A methionine sits where a helix gives way to a loop in the target, an Rrf2 family transcriptional regulator from Pseudomonas. The binding site takes in this corner and a second helical stretch, rich in aspartate, near the end of the chain. Every structure and binding outcome here comes from computational prediction, and none has been measured.

Target sequence: MIDLRFSSSLQIMLSLAQAERMGITRVTSSDLATSLGTNPSFLRQMLVPLTQGGLISSTMGQHGGSRLNRPAEEISLRDILQAAISGKSIFKARCDYPTQCLVSWNFDSYFTRLAHDIDETVLQRLGQQTLAEALGEIDAIDQARPDPSKTCSDRAT

Starting minibinder: MEGKEELLRLAEEAKNAKTRREFYRLMREAWKVAQKYGMEDEWFEHLDEIERAFRENFRRNNQ

In silico complex, binder last:
């Protein structure tokens, strides 16, 4: 089963960074869900940890909506992962009761150290890139796309 | 209306912007105009069209 918390949180953060570039001060959860092609309930579940982690602010009411809490240049992808998983480890050991066998008895201690080492590596890599830089990569990907007319209406005639 | 006319001019200028920096500057200016005249909802409904037109024009000019 694939965990979508980080990728969904990153997509939300990128969408809010884009809105900020457009000058839009707050994006409603309905507009954001429409933009992402997801339902509002799932979107709200992903917004909670981002708010609690201090990356976005949300207000209620008719003038309500979400925005980044600080500039996209000051938000790292590490910040987004840490908020999305509420500071927990990326990997978890099974919740089984260990037997007295060598491996079973000692696996939790071994795996906890391994998971910590992996977490540090992932966090270091994600700390090297800001949300603003990620949005710049999205710009570059869009610029490099094939001519739309070659894939649809104009090329097909 | 003065606000609608200004937004239409900014939208056309933005669609034909020669750089992403210019595009976003114009879009931020347009949002301020929309706020001044209470036209945020109307402006928001056109953002996809304007952005898509800019991206198509920009891609053609830089391929």
């Amino acid at each position: 089963m694939i965990d979508l918390r980080f990728s969904s949180s990153l997509q939300i953060m990128l969408s809010l960074a884009q809105a900020e570039r457009m000058g839009i001060t707050r994006v409603t959860s309905s507009d954001l869900a429409t933009s992402l092609g997801t339902n509002p309930s799932f979107l709200r579940q992903m917004l909670v940890p981002l708010t609690q982690g201090g990356l976005i602010s949300s207000t209620m009411g008719q003038h309500g909506g979400s925005r980044l809490n600080r500039p996209a240049e000051e938000i790292s992808l590490r910040d987004i992962l840490q908020a999305a998983i509420s500071g927990k480890s990326i990997f978890k050991a099974r919740c089984d009761y260990p037997t007295q066998c060598l491996v079973s008895w000692n696996f939790d201690s071994y795996f906890t150290r391994l998971a910590h080492d992996i977490d540090e590596t992932v966090l270091q890599r994600l700390g090297q890139q800001t949300l603003a830089e990620a949005l710049g990569e999205i710009d570059a990907i869009d610029q490099a796309r094939p001519d739309p007319s070659k894939t649809c209406s104009d090329r097909a005639t | 209306m003065e606000g609608k006319e200004e937004l239409l001019r900014l939208a056309e200028e933005a669609k034909n912007a020669k750089t992403r920096r210019e595009f976003y500057r114009l879009m931020r200016e347009a949002w301020k105009v929309a706020q001044k005249y209470g036209m945020e909802d109307e402006w928001f409904e056109h953002l996809d069209e304007i952005e898509r037109a800019f991206r198509e024009n920009f891609r053609r000019n830089n391929q």

The binder's second helix lies against target M22 and its neighbours R21, G23 and I24, and also reaches Q18 and D139. Its third helix runs from target I24 to D142, Q143 and P148. Each variant is made from the baseline, the best design so far, and compared with it. All replacements are in the binder.

Q: Binder E51, in the third helix, hydrogen-bonds to target Q18. Is binding predicted to be tighter or looser after E51D?

A: Tighter. D51 gives up that bond and rests against target M22, while binder R55 gains packing against target D142. The shorter side chain may let the helix settle more comfortably. E51D joins the baseline.

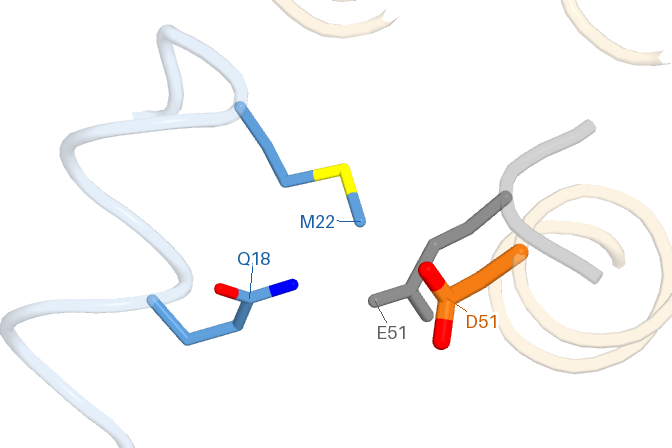
E51D near target Q18 and M22, with the old side chain in gray, the new one in orange and target residues in blue. Only one of the repeated predictions is pictured each time, with dashes for its possible hydrogen bonds; the description keeps to bonds found in a majority of the models.

Q: In the second helix, R20 forms a salt bridge with target D139 and hydrogen-bonds to its backbone and to Q143, while F23 lies against target M22. L47, in the third helix, grazes target I24. What happens to predicted affinity with R20M+F23M+L47S?

A: It falls sharply, and the binder can no longer be placed reliably. Losing the charge pair is a plausible cause, as is the reduced hydrophobic bulk, but this variant cannot separate them. The baseline stays.

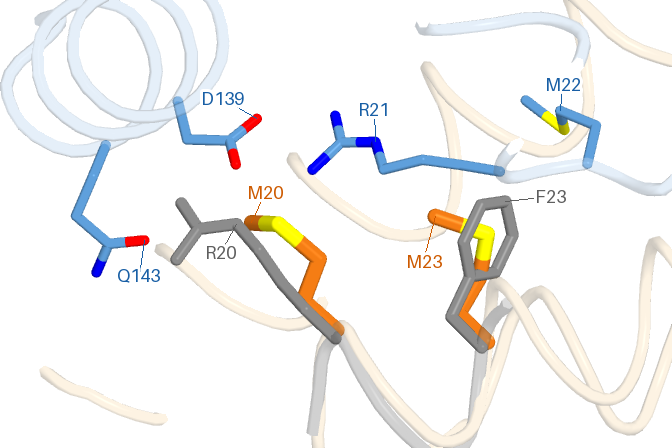
R20M and F23M overlaid on the baseline pose, with target R21, M22, D139 and Q143.

Q: L47 makes only that light contact with target I24. Does L47F alone leave predicted affinity intact?

A: No, it drops, and L47 stays. F47 packs against both M22 and I24 of the target, so more contact is not necessarily better. A rigid ring may crowd this spot.

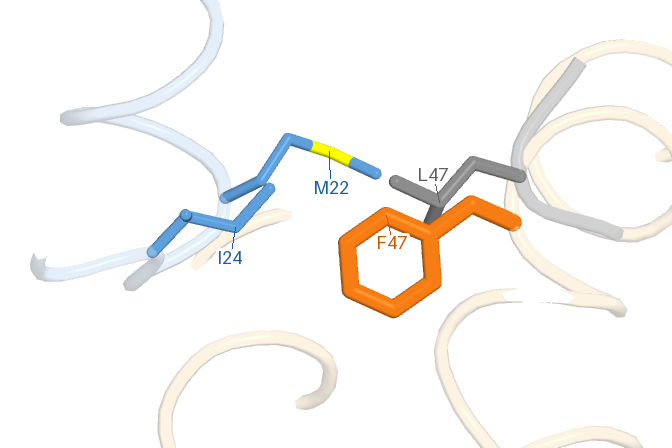
L47F beside target M22 and I24.

Q: K4, in the first helix, has no lasting target contact. W31, in the second, covers target G23 and I24, and L47 brushes I24. Is modelled binding tighter or looser after K4R+W31M+L47V?

A: Tighter, and all three replacements enter the baseline. R4 remains off the interface, M31 covers the same residues as the tryptophan, and V47 lightly meets target M22 and I24. Binder N62 gains a backbone hydrogen bond to target Q143, while R55 loses its packing against D142. Smaller side chains may suit the loop, though no single replacement can be credited.

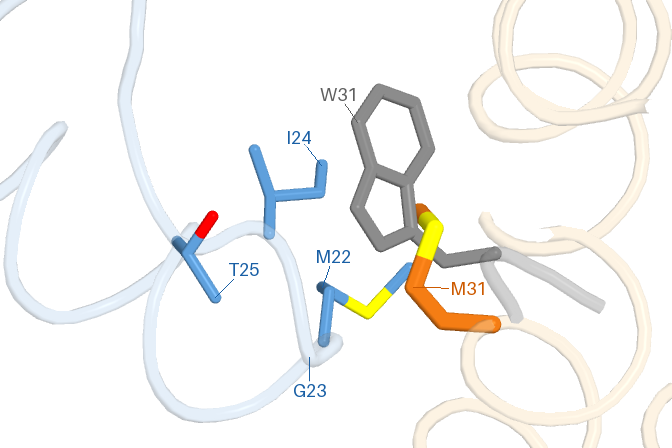
W31M with target M22, G23, I24 and T25.

Q: H46, in the third helix, makes no consistent contact with the target. What happens to computed affinity when H46R is introduced?

A: It holds steady. The arginine finds no partner either, which probably explains why its charge makes little difference. H46 is retained.

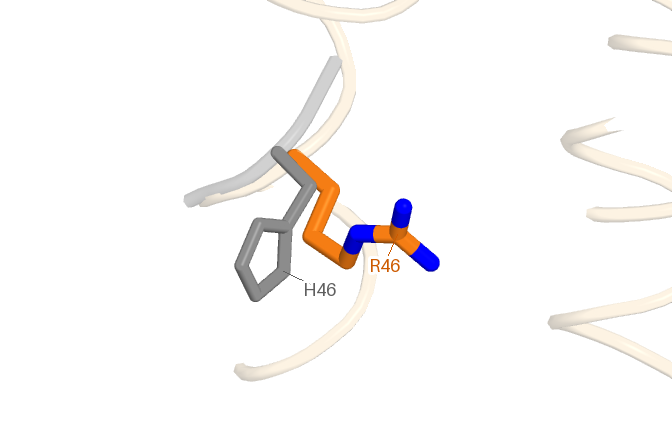
H46R, with no target residue near enough to draw.

Q: Y24, in the second helix, hydrogen-bonds to target Q18 and R21 and packs against both of them and M22. Does Y24N leave expected affinity intact?

A: No, it drops steeply, and no dependable binding pose emerges. Asparagine can form hydrogen bonds, but it probably lacks the reach and broad surface that let tyrosine span these residues. Y24 stays.

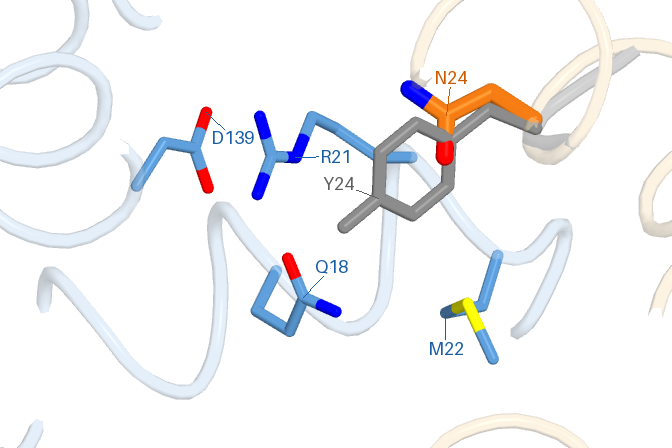
Y24N overlaid on the baseline pose, with target Q18, R21, M22 and D139.

Q: E45, in the third helix, does not steadily touch the target. Is predicted binding tighter or looser after E45A?

A: Neither, really. A45 is also clear of the target, and alanine suits a helix, so little seems to be lost or gained. The baseline keeps E45.

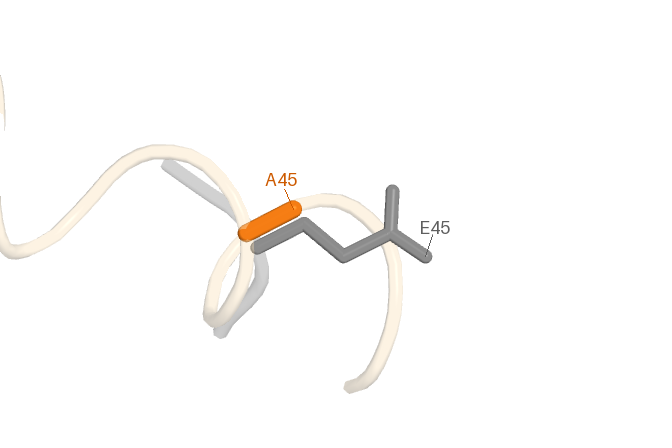
E45A, with no target residue within drawing distance.

Q: Its neighbour F44 packs against target I24 and D31. What happens to modelled affinity with F44Y?

A: It stays about level. Y44 keeps the contact with I24 and loses the one with target D31, which suggests that the latter matters little. The replacement is not adopted.

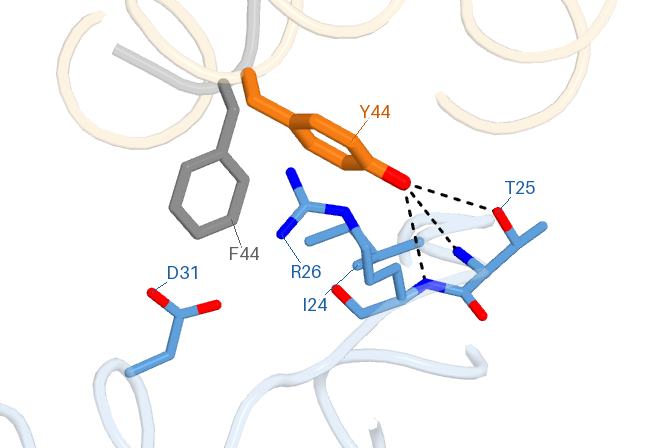
F44Y with target I24, T25, R26 and D31.

Q: Binder M31 lies over target G23 and I24. Does M31L leave computed affinity intact?

A: No, it drops a long way, and M31 stays. L31 touches the same residues, and binder R28 and R55 even add packing against target M22 and D142, respectively. The contacts do not explain the loss. One guess is that leucine's branched shape sits poorly against this loop.

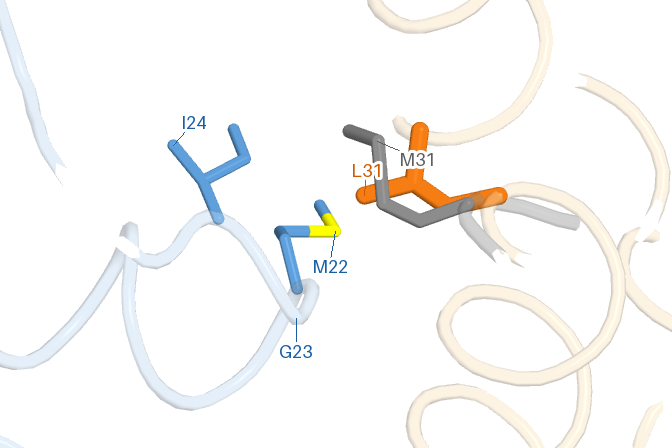
M31L beside target M22, G23 and I24.

Q: R28, in the second helix, hydrogen-bonds to the backbone of target R21 and leans on G23. Is binding expected to be tighter or looser after R28T?

A: Much looser, with no trustworthy placement of the binder. Threonine is probably too short to reach that backbone, and it is also less comfortable in a helix. R28 is kept.

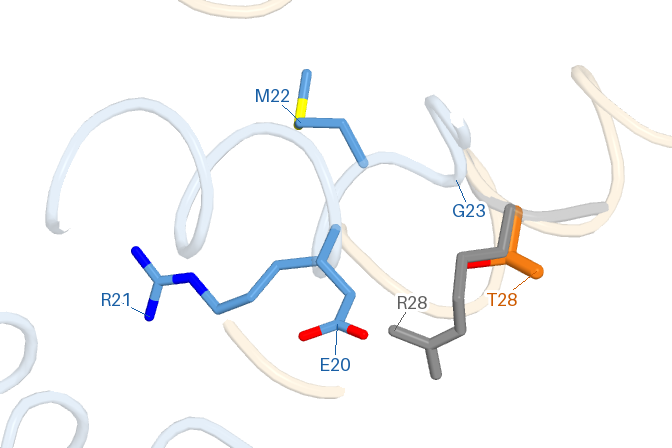
R28T overlaid on the baseline pose, with target E20, R21, M22 and G23.

Q: A34, also in the second helix, has no regular contact with the target. What happens to predicted affinity when A34V is introduced?

A: It falls heavily, and the pose becomes uncertain. No direct contact accounts for this. The bulkier, branched valine may disturb the packing of the binder's own helices. A34 remains.

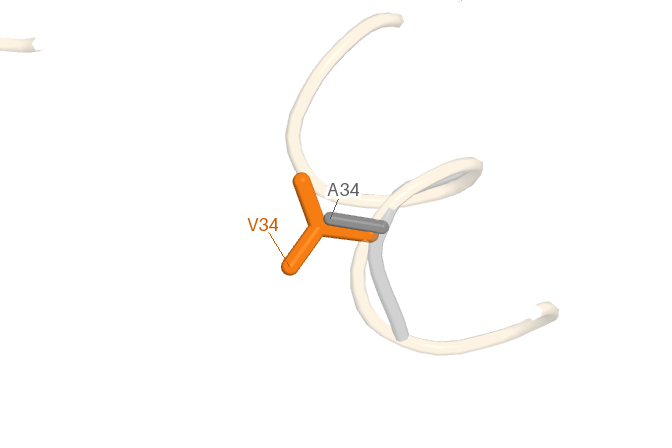
A34V overlaid on the baseline pose, with no target residue close enough to show.

Q: L8, in the first helix, likewise has no regular target contact. Does L8A leave modelled affinity intact?

A: Yes, it is essentially intact. A8 stays off the interface, and the binder seems to tolerate the smaller side chain. With no clear gain, the baseline keeps L8.

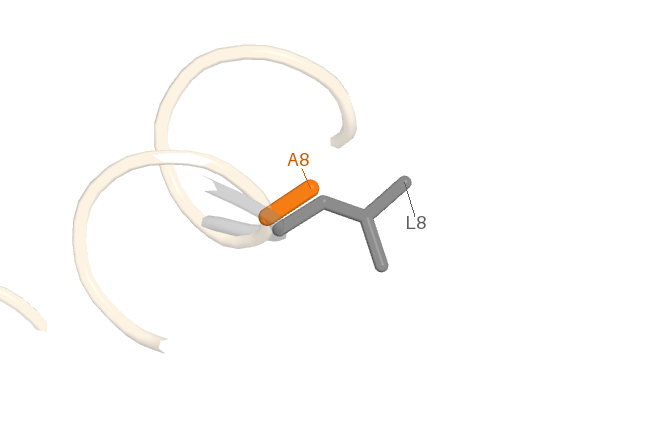
L8A, with no target residue near enough to appear.

Q: Y24 spans target Q18, R21 and M22. Late in the third helix, F58 and R59 both lie against target Q143, and R59 forms a salt bridge with D142. Is computed binding tighter or looser after Y24W+F58Y+R59G?

A: Far looser, so the baseline stands. W24 packs against target R21 and D139, without the tyrosine's hydrogen bonds or its hold on Q18 and M22. Y58 still meets Q143, but G59 has no lasting contact. The losses at positions 24 and 59 are the likelier causes, though their shares are unknown.

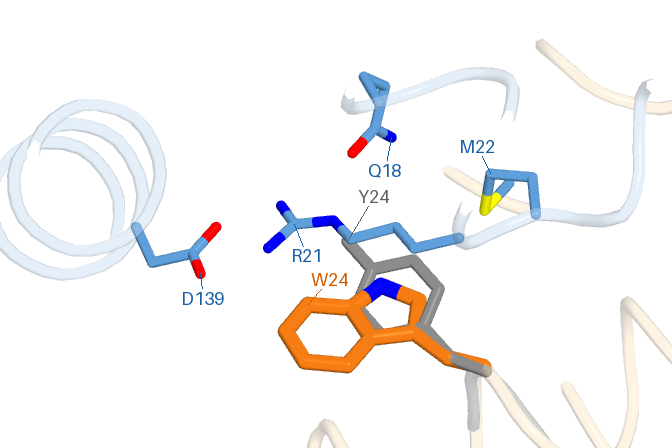
Y24W with target Q18, R21, M22 and D139.

Q: Binder M31 covers target G23 and I24. What happens to expected affinity when M31W restores the starting residue?

A: It holds steady, and M31 is retained. W31 covers the same residues and hydrogen-bonds to the G23 backbone. Binder R28 and V47 gain packing against target M22, while N62 loses its bond to Q143. This suggests that the earlier gain from K4R+W31M+L47V owed little to the methionine itself.

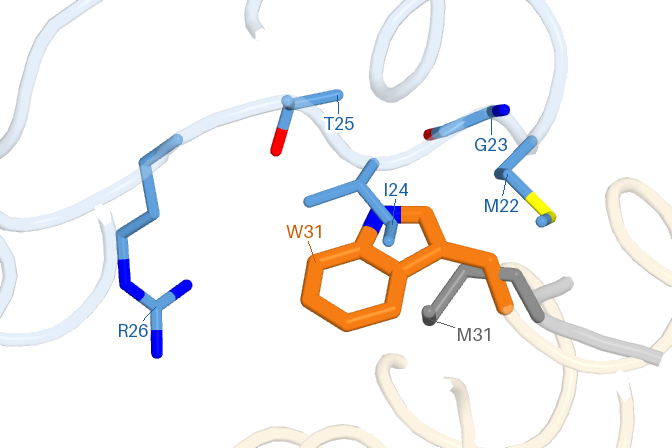
M31W with target M22, G23, I24, T25 and R26.

Q: R59 pairs its charge with target D142 and rests on Q143. Does R59T alone leave predicted affinity intact?

A: No, it drops. T59 touches only target P148. Binder M31 also slips off target I24, and N62 loses its bond to Q143. A short, neutral side chain cannot replace the salt bridge, which probably helps hold this end of the helix in place. R59 stays.

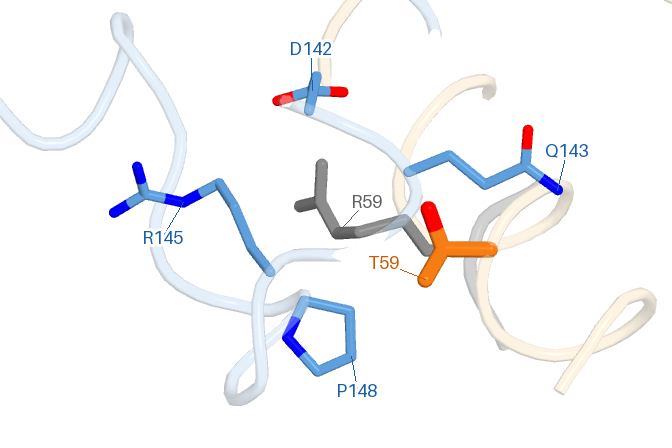
R59T near target D142, Q143, R145 and P148.

Q: Binder F44 sits against target I24 and D31. Is modelled binding tighter or looser after F44L?

A: Tighter, and F44L joins the baseline. L44 packs against I24 alone. Tyrosine also lost the contact with target D31 and gained nothing, so the likelier reason is that a smaller aliphatic side chain fits the isoleucine better than a ring does.

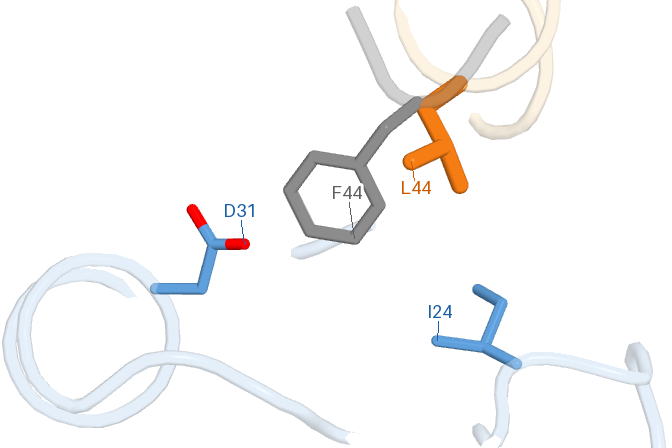
F44L beside target I24 and D31.

Q: In this baseline, R59 forms a salt bridge with target D142, hydrogen-bonds to its backbone and packs against Q143 and P148. What happens to computed affinity with R59E?

A: It falls sharply. E59 still touches P148, but it puts a negative charge next to D142. Trading attraction for repulsion would explain a heavier loss than the one with neutral threonine. R59 is kept.

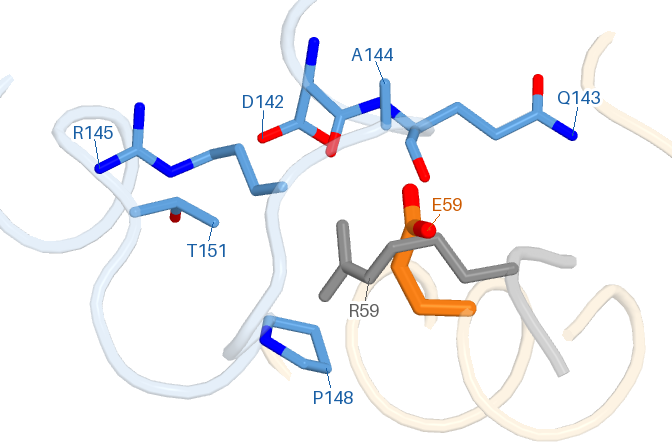
R59E with target D142, Q143, A144, R145, P148 and T151.

The best design overall carries K4R+W31M+F44L+L47V+E51D. It is predicted to bind far better than the starting minibinder, and its interface is modelled with confidence.

Final sequence: MEGREELLRLAEEAKNAKTRREFYRLMREAMKVAQKYGMEDEWLEHVDEIDRAFRENFRRNNQ

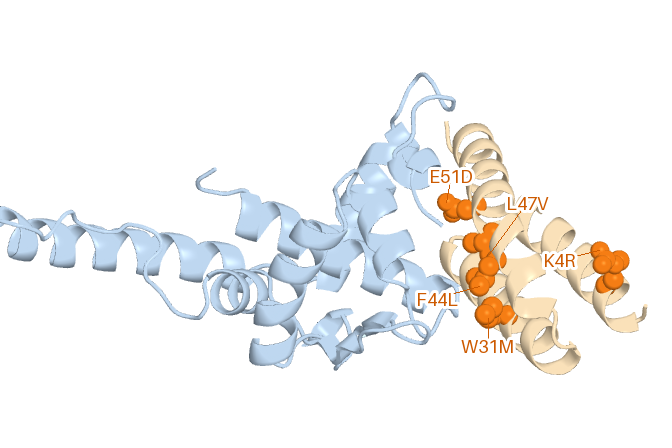
The final complex, with the target in pale blue, the binder in pale orange and the side chains that differ from the start as orange spheres.

The predictions favor a binder that surrounds target M22 with F23, Y24, M27 and D51, with the shorter acid preferred at position 51. Y24 supplies both a ring and hydrogen bonds to target Q18 and R21, and R28 supplies a long reach to the R21 backbone. Along the target's G23 and I24 loop, the favored choices are methionine or tryptophan at binder position 31, leucine at 44 and a modest aliphatic side chain at 47.

The target's acidic stretch is met by positive charge, with binder R20 at D139 and R55 and R59 at D142, while F58 rests on Q143. Of these, only R59 is tested alone. The predictions argue against a short or acidic residue at binder position 59, short polar residues at 24 and 28, leucine at 31, phenylalanine at 47 and valine at 34, even though position 34 lies off the interface.